# Side-chain choices for a nanobody against deoxyhypusine hydroxylase

A helical surface that mixes small hydrophobic patches with polar and charged groups poses a chemical problem: a binder must cover the greasy parts without stranding the polar ones. The target here, deoxyhypusine hydroxylase from the flowering-plant group Pentapetalae, presents such a surface. Every structure below is a model, and each verdict on whether a change helps binding comes from computation rather than measurement.

Target sequence: MGSLDAATTTESGSNIEQFLGDRLLDRTLPISERFRALFSLRNLKGSAPRNALIHAIRDSSNLLAHEAAFALGQMQDYEAIPALAAVLNDLSLHPIVRHEAAEALGAIGLESSVPLLKNSLL

Starting nanobody: QVQLVESGGGLVQAGGSLRLSCAASGRLFATLDMAWFRQAPGKEREFVAAVLYNGRTYYADSVKGRFTISRDNAKNTVFLQMNSLKPEDTAVYYCAAGFIYEDPYDPDNFKYWGQGTQVTVSS

The predicted pose of the binder on its target:
Amino acid sequence: MGSLDAATTTESGSNIEQFLGDRLLDRTLPISERFRALFSLRNLKGSAPRNALIHAIRDSSNLLAHEAAFALGQMQDYEAIPALAAVLNDLSLHPIVRHEAAEALGAIGLESSVPLLKNSLL
Amino acid sequence: QVQLVESGGGLVQAGGSLRLSCAASGRLFATLDMAWFRQAPGKEREFVAAVLYNGRTYYADSVKGRFTISRDNAKNTVFLQMNSLKPEDTAVYYCAAGFIYEDPYDPDNFKYWGQGTQVTVSS
């Protein structure tokens, strides 16, 4: 049984992603715990990890915000492109964060072509 | 750029109901936190309700149990169902979009604002 049926498991996965997003965005937590949530979210897929990281780009900690933008570039999630473009164009944000959004946009464009190149070489 | 357009306001008797809608343009809707604010004549704009990108909701104490906020990401629309309306609910209601970090009540969270829709509750 076990509380682990397909519906429960799906909700647990979604609940885990929501938990990690809540920790990432909780400014009362030690920054180290927020970074742990960031790195865990980076290894997941789907809209919940993406949207939590998008919110973190506007965090008051420029280092956390920079890492969130970097993580979105690493994840190769092209659904993040409109949000990263909005960050790049938001002149109220710190230049280091805006610069990393530009780098992430470039990484997503470049990384989206890598699977095709790998397949052709194999 | 996000553009927000409110609809559904009007005149209603006390105890009645209205449903406000806010249509959002652009590809950012699913990533945004959405809120309703209101402003009565001669008063400052005040928070009514919010629905975050992940579906979590917040309500001002004055509307809890009477108002329900919801969103439909497929239609880029946020709704405010207002029940048991009171004369003190009379105001211009504004749809807002932005990123809420800690305090949902702070209008500075919200970069995008609609033009507002009038709600008038008569006794």
């Amino acid at each position: 049984m076990g509380s682990l049926d397909a519906a429960t498991t799906t909700e647990s996965g979604s609940n885990i992603e929501q938990f990690l997003g809540d920790r990432l965005l909780d400014r009362t937590l030690p920054i180290s715990e927020r970074f742990r949530a960031l790195f865990s979210l980076r290894n997941l897929k789907g809209s919940a990890p993406r949207n939590a990281l998008i919110h973190a780009i506007r965090d008051s900690s420029n280092l956390l915000a920079h890492e969130a933008a970097f993580a979105l570039g690493q994840m190769q999630d092209y659904e993040a492109i409109p949000a990263l473009a909005a960050v790049l164009n938001d002149l109220s944000l710190h230049p280091i964060v805006r610069h990393e959004a530009a780098e992430a946009l470039g990484a997503i464009g470049l990384e989206s072509s890598v699977p095709l190149l790998k397949n052709s070489l194999l | 750029q996000v553009q927000l357009v409110e609809s559904g306001g009007g005149l209603v008797q006390a105890g009645g109901s209205l449903r406000l809608s806010c249509a959002a343009s652009g590809r950012l809707f699913a990533t945004l936190d959405m809120a309703w604010f209101r402003q009565a004549p001669g008063k400052e704009r005040e928070f009514v309700a919010a629905v975050l990108y992940n579906g979590r909701t917040y309500y001002a104490d004055s509307v809890k149990g009477r108002f329900t906020i919801s969103r439909d990401n497929a239609k880029n629309t946020v709704f405010l169902q207002m029940n048991s309306l009171k004369p003190e609910d009379t105001a211009v209601y504004y749809c807002a979009a932005g990123f809420i970090y800690e305090d949902p009540y702070d209008p500075d969270n919200f970069k995008y604002w609609g033009q507002g829709t009038q709600v008038t509750v008569s006794s």

Numbering runs sequentially along each chain and follows no antibody scheme. The target's site includes a helical stretch bearing R50, N51, A52, I54, H55 and R58, a second bearing P82, A83 and A86, and a loop arginine, R27. All changes are to the binder, and each round is compared with the working design, the best so far.

## Round 1: Y53T, F99D, E102Q

The binder's Y53, in CDR2, lies against target L25, N51, A52 and H55. In CDR3, F99 rests on target H55 and R58, and E102 on target R27. The modelled interaction gets much weaker, and no reliable pose emerges. Removing both rings probably costs too much covered surface.

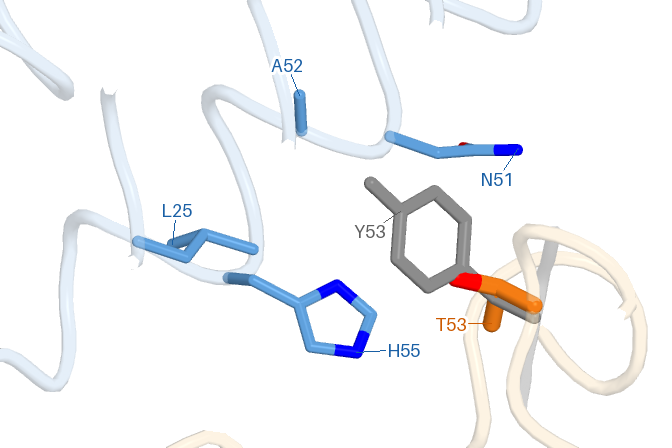
Y53T beside target L25, N51, A52 and H55, with the old side chain gray, the new one orange and target residues blue. These views use one predicted model apiece and draw its polar contacts as dashes; the text goes by what most predictions agree on, which may be fewer bonds.

## Round 2: Y53D, F99I, E102D

The same positions change, including both rings that touch target H55. The result is a large predicted loss, again without a trustworthy pose. Keeping position 99 hydrophobic does not rescue this combination, in which aspartate may suit the partly nonpolar surroundings of position 53 poorly.

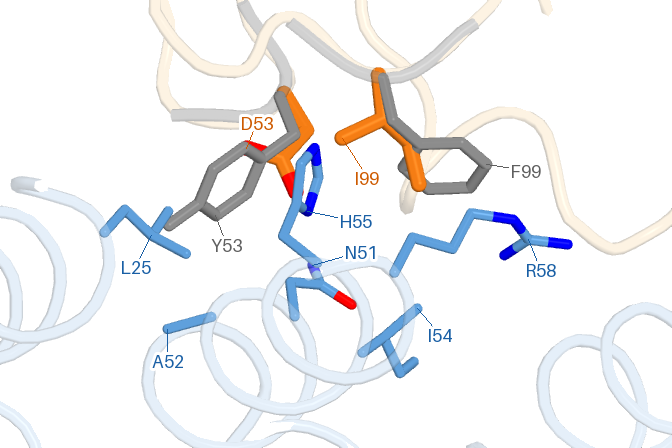
Y53D and F99I near target L25, N51, A52, I54, H55 and R58.

## Round 3: L28N, A30P, K111Y

In CDR1, L28 sits on target P82 and A83, while A30 grazes target N51. K111, in CDR3, forms a salt bridge with target D90. The variant ranks far lower and cannot be placed with confidence. Proline may distort the loop, but the lost hydrophobic side chain and charge could also contribute.

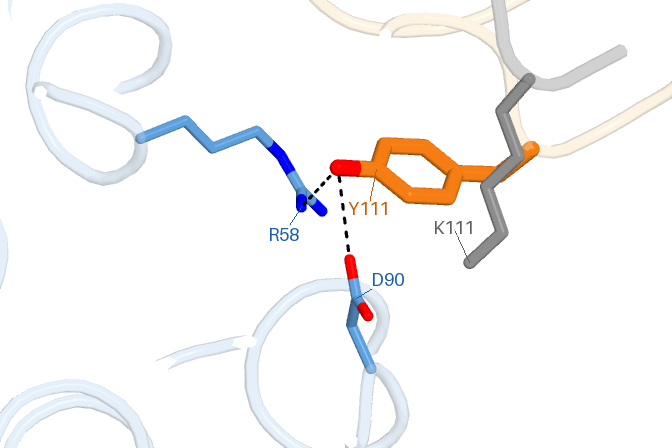
K111Y near target R58 and D90.

## Round 4: L28M, F99V

Hydrophobic replacements go in for L28, on target P82 and A83, and F99, on target H55 and R58. The pair is expected to hurt, and the pose becomes uncertain. Valine may be too short to cover what the ring covers.

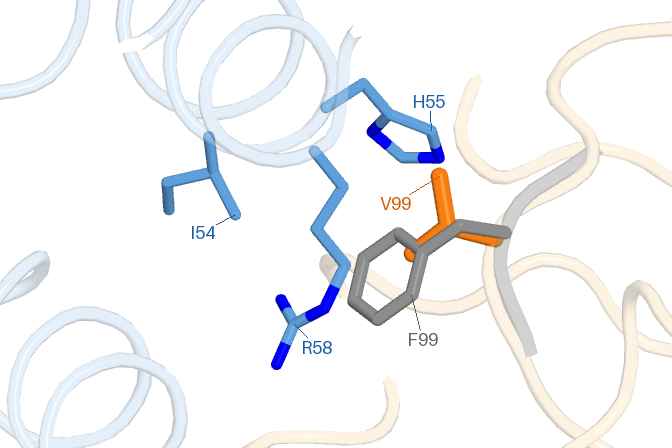
F99V near target I54, H55 and R58.

## Round 5: Y53I, R56Y

Both changes fall in CDR2, where Y53 spans target L25, N51, A52 and H55, and R56 pairs with target D22. Predicted binding falls sharply, leaving no dependable pose. The loop gives up a flat packing surface and a salt bridge together, so the cause remains ambiguous.

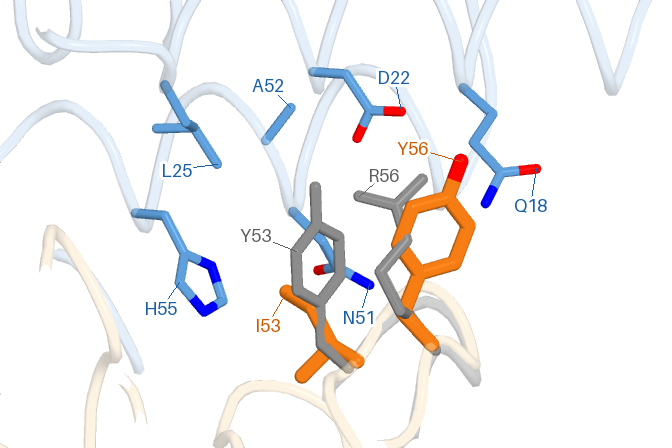
Y53I and R56Y near target D22, L25, N51, A52 and H55.

## Round 6: L28T, Y53W, K111D

This round shortens L28 at target P82 and A83, enlarges the ring beside target H55, and reverses the charge that faces target D90. The variant ranks lower, with its placement unresolved. Repulsion between the aspartates is plausible, although no single change can be blamed.

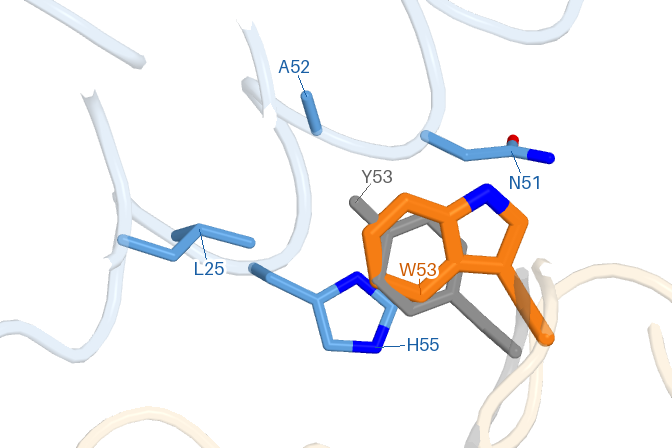
Y53W near target L25, N51, A52 and H55.

## Round 7: T31L, Y53L, F99L

Leucine replaces T31, a CDR1 residue touching target N51 and I54, and both rings next to target H55. The set is predicted to be very harmful and yields no convincing pose. Hydrophobicity alone seems insufficient, perhaps because leucine lacks a flat face or crowds position 31.

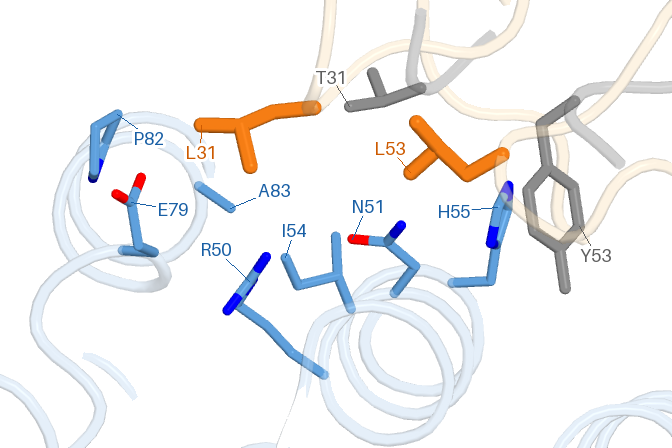
T31L and Y53L near target N51, I54, H55, P82 and A83.

## Round 8: A30D, F99Y, Y101R

A30 only brushes target N51, and F99 lies on target H55 and R58. Y101, in CDR3, contacts target R27, R58 and D59 and hydrogen-bonds to the backbone of R58. The modelled interaction gets stronger, and this variant becomes the working design.

The backbone of D30 now hydrogen-bonds to target N51, and Y99 preserves the ring's contacts. R101 keeps the packing and hydrogen bond with target R58 but lets go of target R27 and D59. The added CDR1 bond may explain the gain, though the changes are not tested separately.

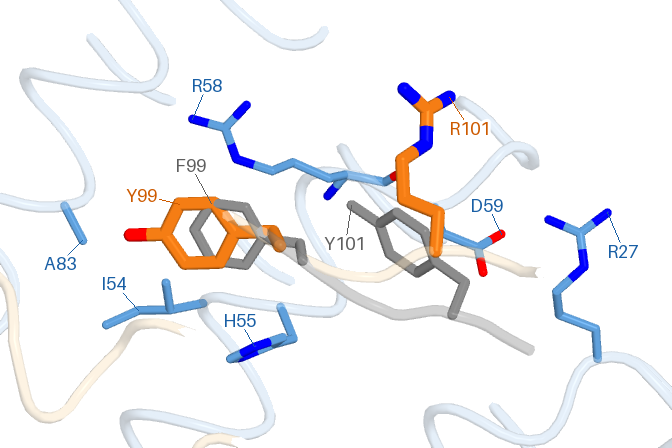
Y101R and F99Y near target R27, I54, H55, R58 and D59.

## Round 9: L28A, T31S

Two CDR1 side chains shrink: L28, on target P82 and A83, and T31, now resting on target I54. The outcome is a predicted gain, and both changes are carried forward.

A28 still touches target P82, while S31 only skims target N51, I54 and H55. Elsewhere, D30 gains a salt bridge with target R50, and Y99 trades target H55 for A83. The binder loses its N54 hydrogen bond to target D22 and its K111 salt bridge to target D90. Smaller side chains may let the binder settle differently against the helices, outweighing those peripheral losses.

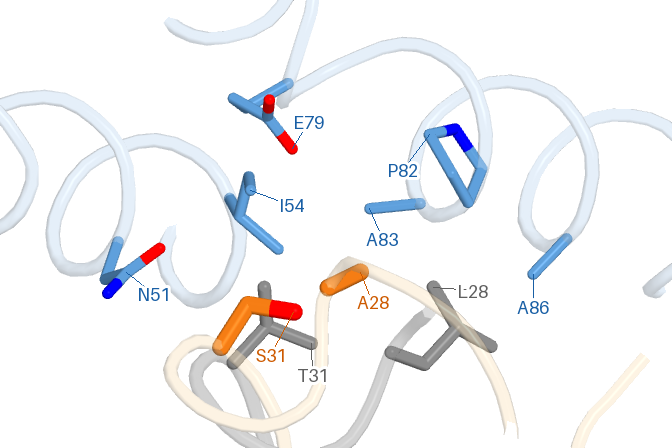
L28A and T31S near target N51, I54, P82 and A83.

## Round 10: D30T, Y53S, Y99F

D30 holds target R50 and N51, Y53 covers its patch around target A52, and Y99 lies across target I54, R58 and A83. These changes are expected to hurt greatly, and no clear pose survives. Losing both the charge at 30 and the ring at 53 is a likely explanation.

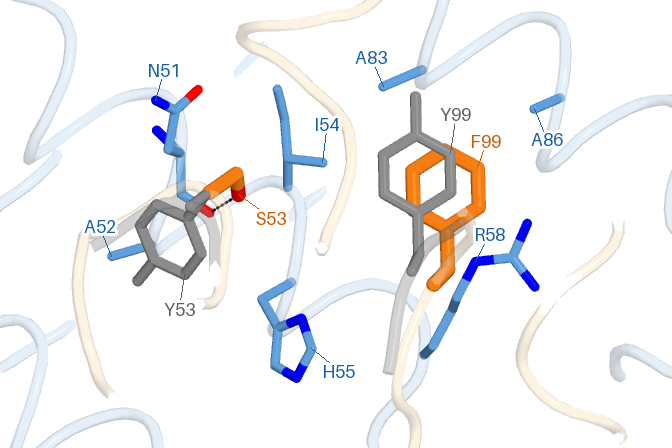
Y99F and Y53S near target N51, A52, I54, H55, R58 and A83.

## Round 11: Y53W, R101S, N109D

Y53 contacts target L25, N51, A52 and H55, R101 leans on target R58, and N109, in CDR3, has no lasting target contact. The variant ranks higher and becomes the working design.

W53 releases target L25 but keeps the other packing and adds a hydrogen bond to target H55, as an indole NH can. S101 still touches target R58, and its backbone hydrogen-bonds to target R27. Y99 extends to target A86, E102 leaves target R27, and D109 makes no steady contact. The new bonds may help, as may removing a positive charge from beside the target's arginines. Y53W also appears in the losing set of round 6, so its value seems to depend on its companions.

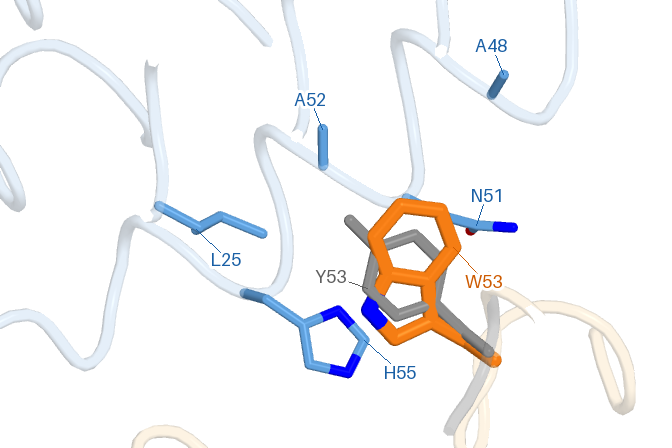
Y53W near target L25, A48, N51, A52 and H55.

## Round 12: S31E, N54K

S31 lightly touches target N51, I54 and H55, while the binder's N54, in CDR2, has no stable partner. A large predicted loss follows. E31 packs against target N51 and K54 forms a salt bridge with target D22, but D30 loses its links to target R50 and N51, and the binder's D33 stops packing on target H55. The longer residue at 31 may push CDR1 out of place.

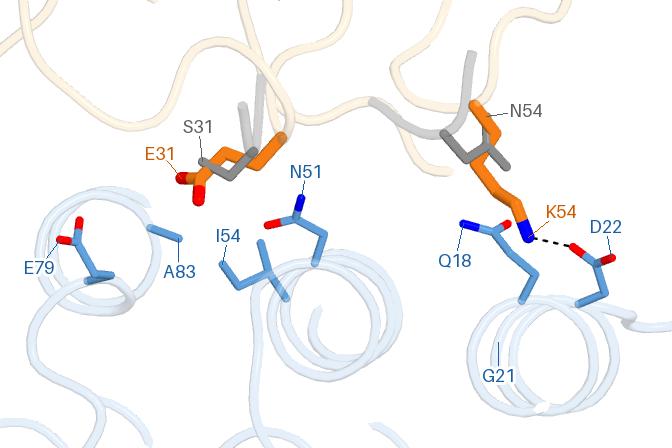
S31E and N54K near target D22, N51, I54 and A83.

## Round 13: S31H, S101E

Both serines grow, S31 beside target N51, I54 and H55, and S101 at target R27 and R58. The modelled interaction weakens greatly. H31 packs on target N51, I54 and A83, E101 retains the serine's contacts, and Y99 loses target A86. Histidine may compete with Y99 for room, but the contacts do not readily explain so large a drop.

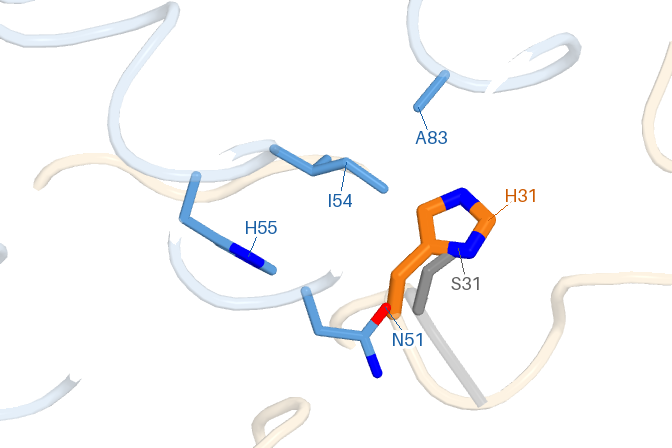
S31H near target N51, I54, H55 and A83.

## Round 14: R27Q, S31N, S101D

The binder's own R27, in CDR1, grazes target P82. S31 sits lightly by target N51, and S101 bonds through its backbone to target R27. Together the changes are predicted to be strongly harmful.

Q27 packs on target P82, N31 on target N51, and D101 forms a salt bridge with target R27. E102 regains target R27 and K111 regains target D90, yet D30 loses its backbone bond to target N51. That bond may reflect a close CDR1 fit that extra salt bridges cannot replace.

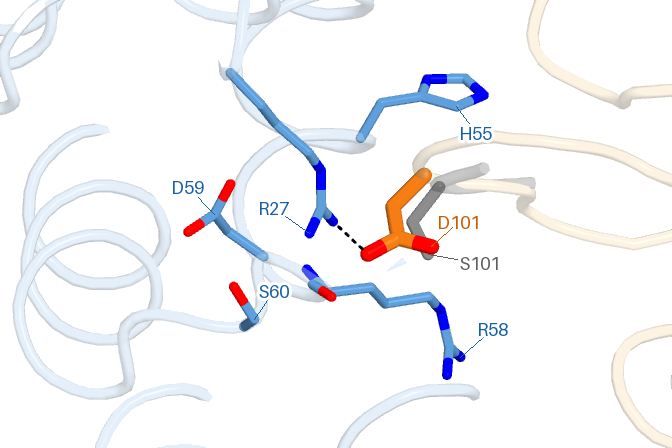
S101D near target R27, H55, R58 and D59.

## Round 15: W53Y, Y99F, S101Y

The starting residues return in place of W53, bonded to target H55, Y99, on target I54, R58, A83 and A86, and S101, at target R27 and R58. The variant ranks much lower.

Y53 recovers target L25 but loses the hydrogen bond to H55, and F99 loses target R58. Y101 spreads over target L25, R27, R58 and D59 and hydrogen-bonds to target R34 and D59, while E102 touches target R27 again. Broader contact at the edge apparently fails to offset what is lost at the centre.

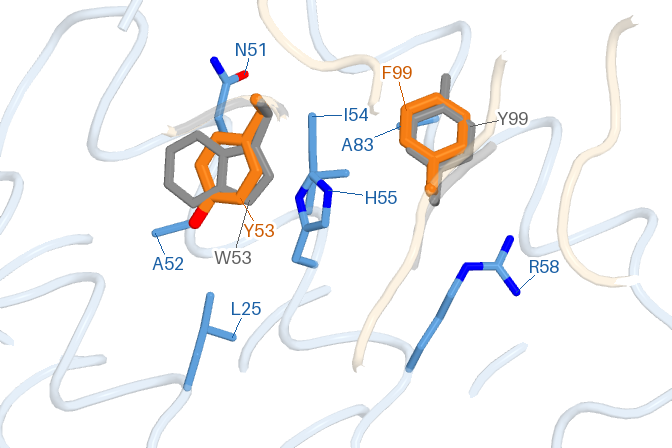
Y99F and W53Y near target N51, A52, I54, H55, R58 and A83.

## Round 16: S31Q, W53M, Y112F

S31 skims the helix around target I54, W53 packs against and bonds to target H55, and Y112, in CDR3, just reaches target A86. The predicted loss is large, and the pose is indeterminate. Methionine lacks the indole's flat face and NH, and glutamine may crowd position 31.

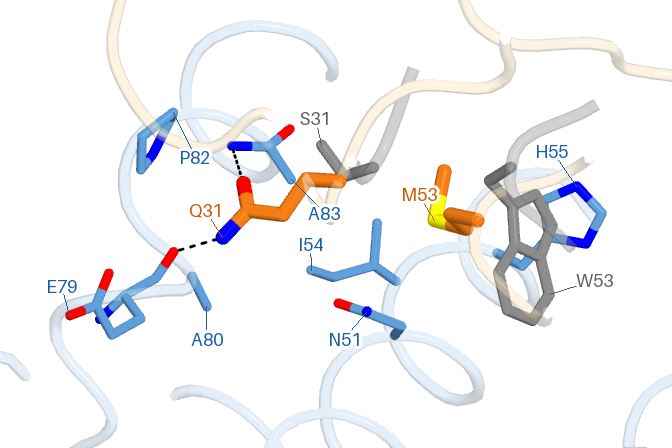
W53M and S31Q near target N51, I54, H55 and A83.

## Round 17: A28L, D33N, Y99F

A28 makes faint contact with target E79 and P82. D33, in CDR1, packs on and hydrogen-bonds to target H55, and Y99 bridges the helices carrying target I54 and A83. The modelled interaction becomes far weaker, with no credible pose. Restored bulk at 28, altered bonding to H55 or the missing hydroxyl could each be responsible.

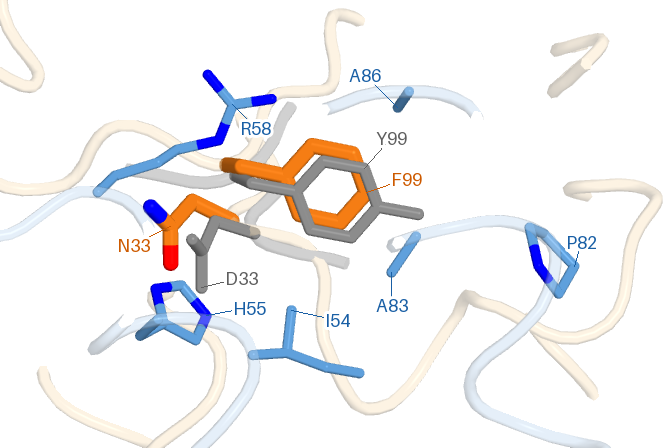
Y99F and D33N near target I54, H55, R58, A83 and A86.

## The resulting design

The best design comes from round 11 and differs from the start by L28A, A30D, T31S, Y53W, F99Y, Y101S and N109D. It ranks far above the starting nanobody, and its interface is predicted with confidence.

Final sequence: QVQLVESGGGLVQAGGSLRLSCAASGRAFDSLDMAWFRQAPGKEREFVAAVLWNGRTYYADSVKGRFTISRDNAKNTVFLQMNSLKPEDTAVYYCAAGYISEDPYDPDDFKYWGQGTQVTVSS

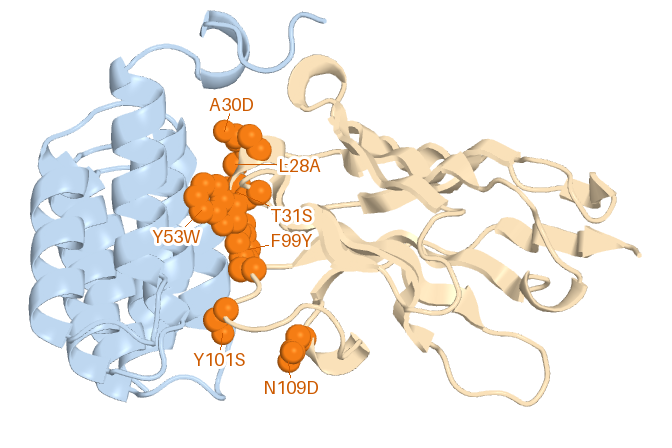
The final complex, with the target pale blue, the binder pale orange and side chains that differ from the start shown as orange spheres.

## What this target wants from a binder

The predictions favor an interface carried by binder positions 30, 33, 53, 99 and 101. Aspartate at 30 pairs with target R50 while its backbone bonds to N51, and aspartate at 33 engages target H55. Position 53 favors a large aromatic, here tryptophan, covering target N51 and A52 and hydrogen-bonding to H55. Tyrosine at 99 spans target I54, R58, A83 and A86. Serine suffices at 101, where the backbone bonds to target R27.

The predictions also favor small residues at 28 and 31. They disfavor nonaromatic residues at 53 or 99, bulk at 31, and peripheral salt bridges gained at the expense of the CDR1 fit. Because every round combines changes, these preferences are inferences from recurring patterns rather than isolated effects.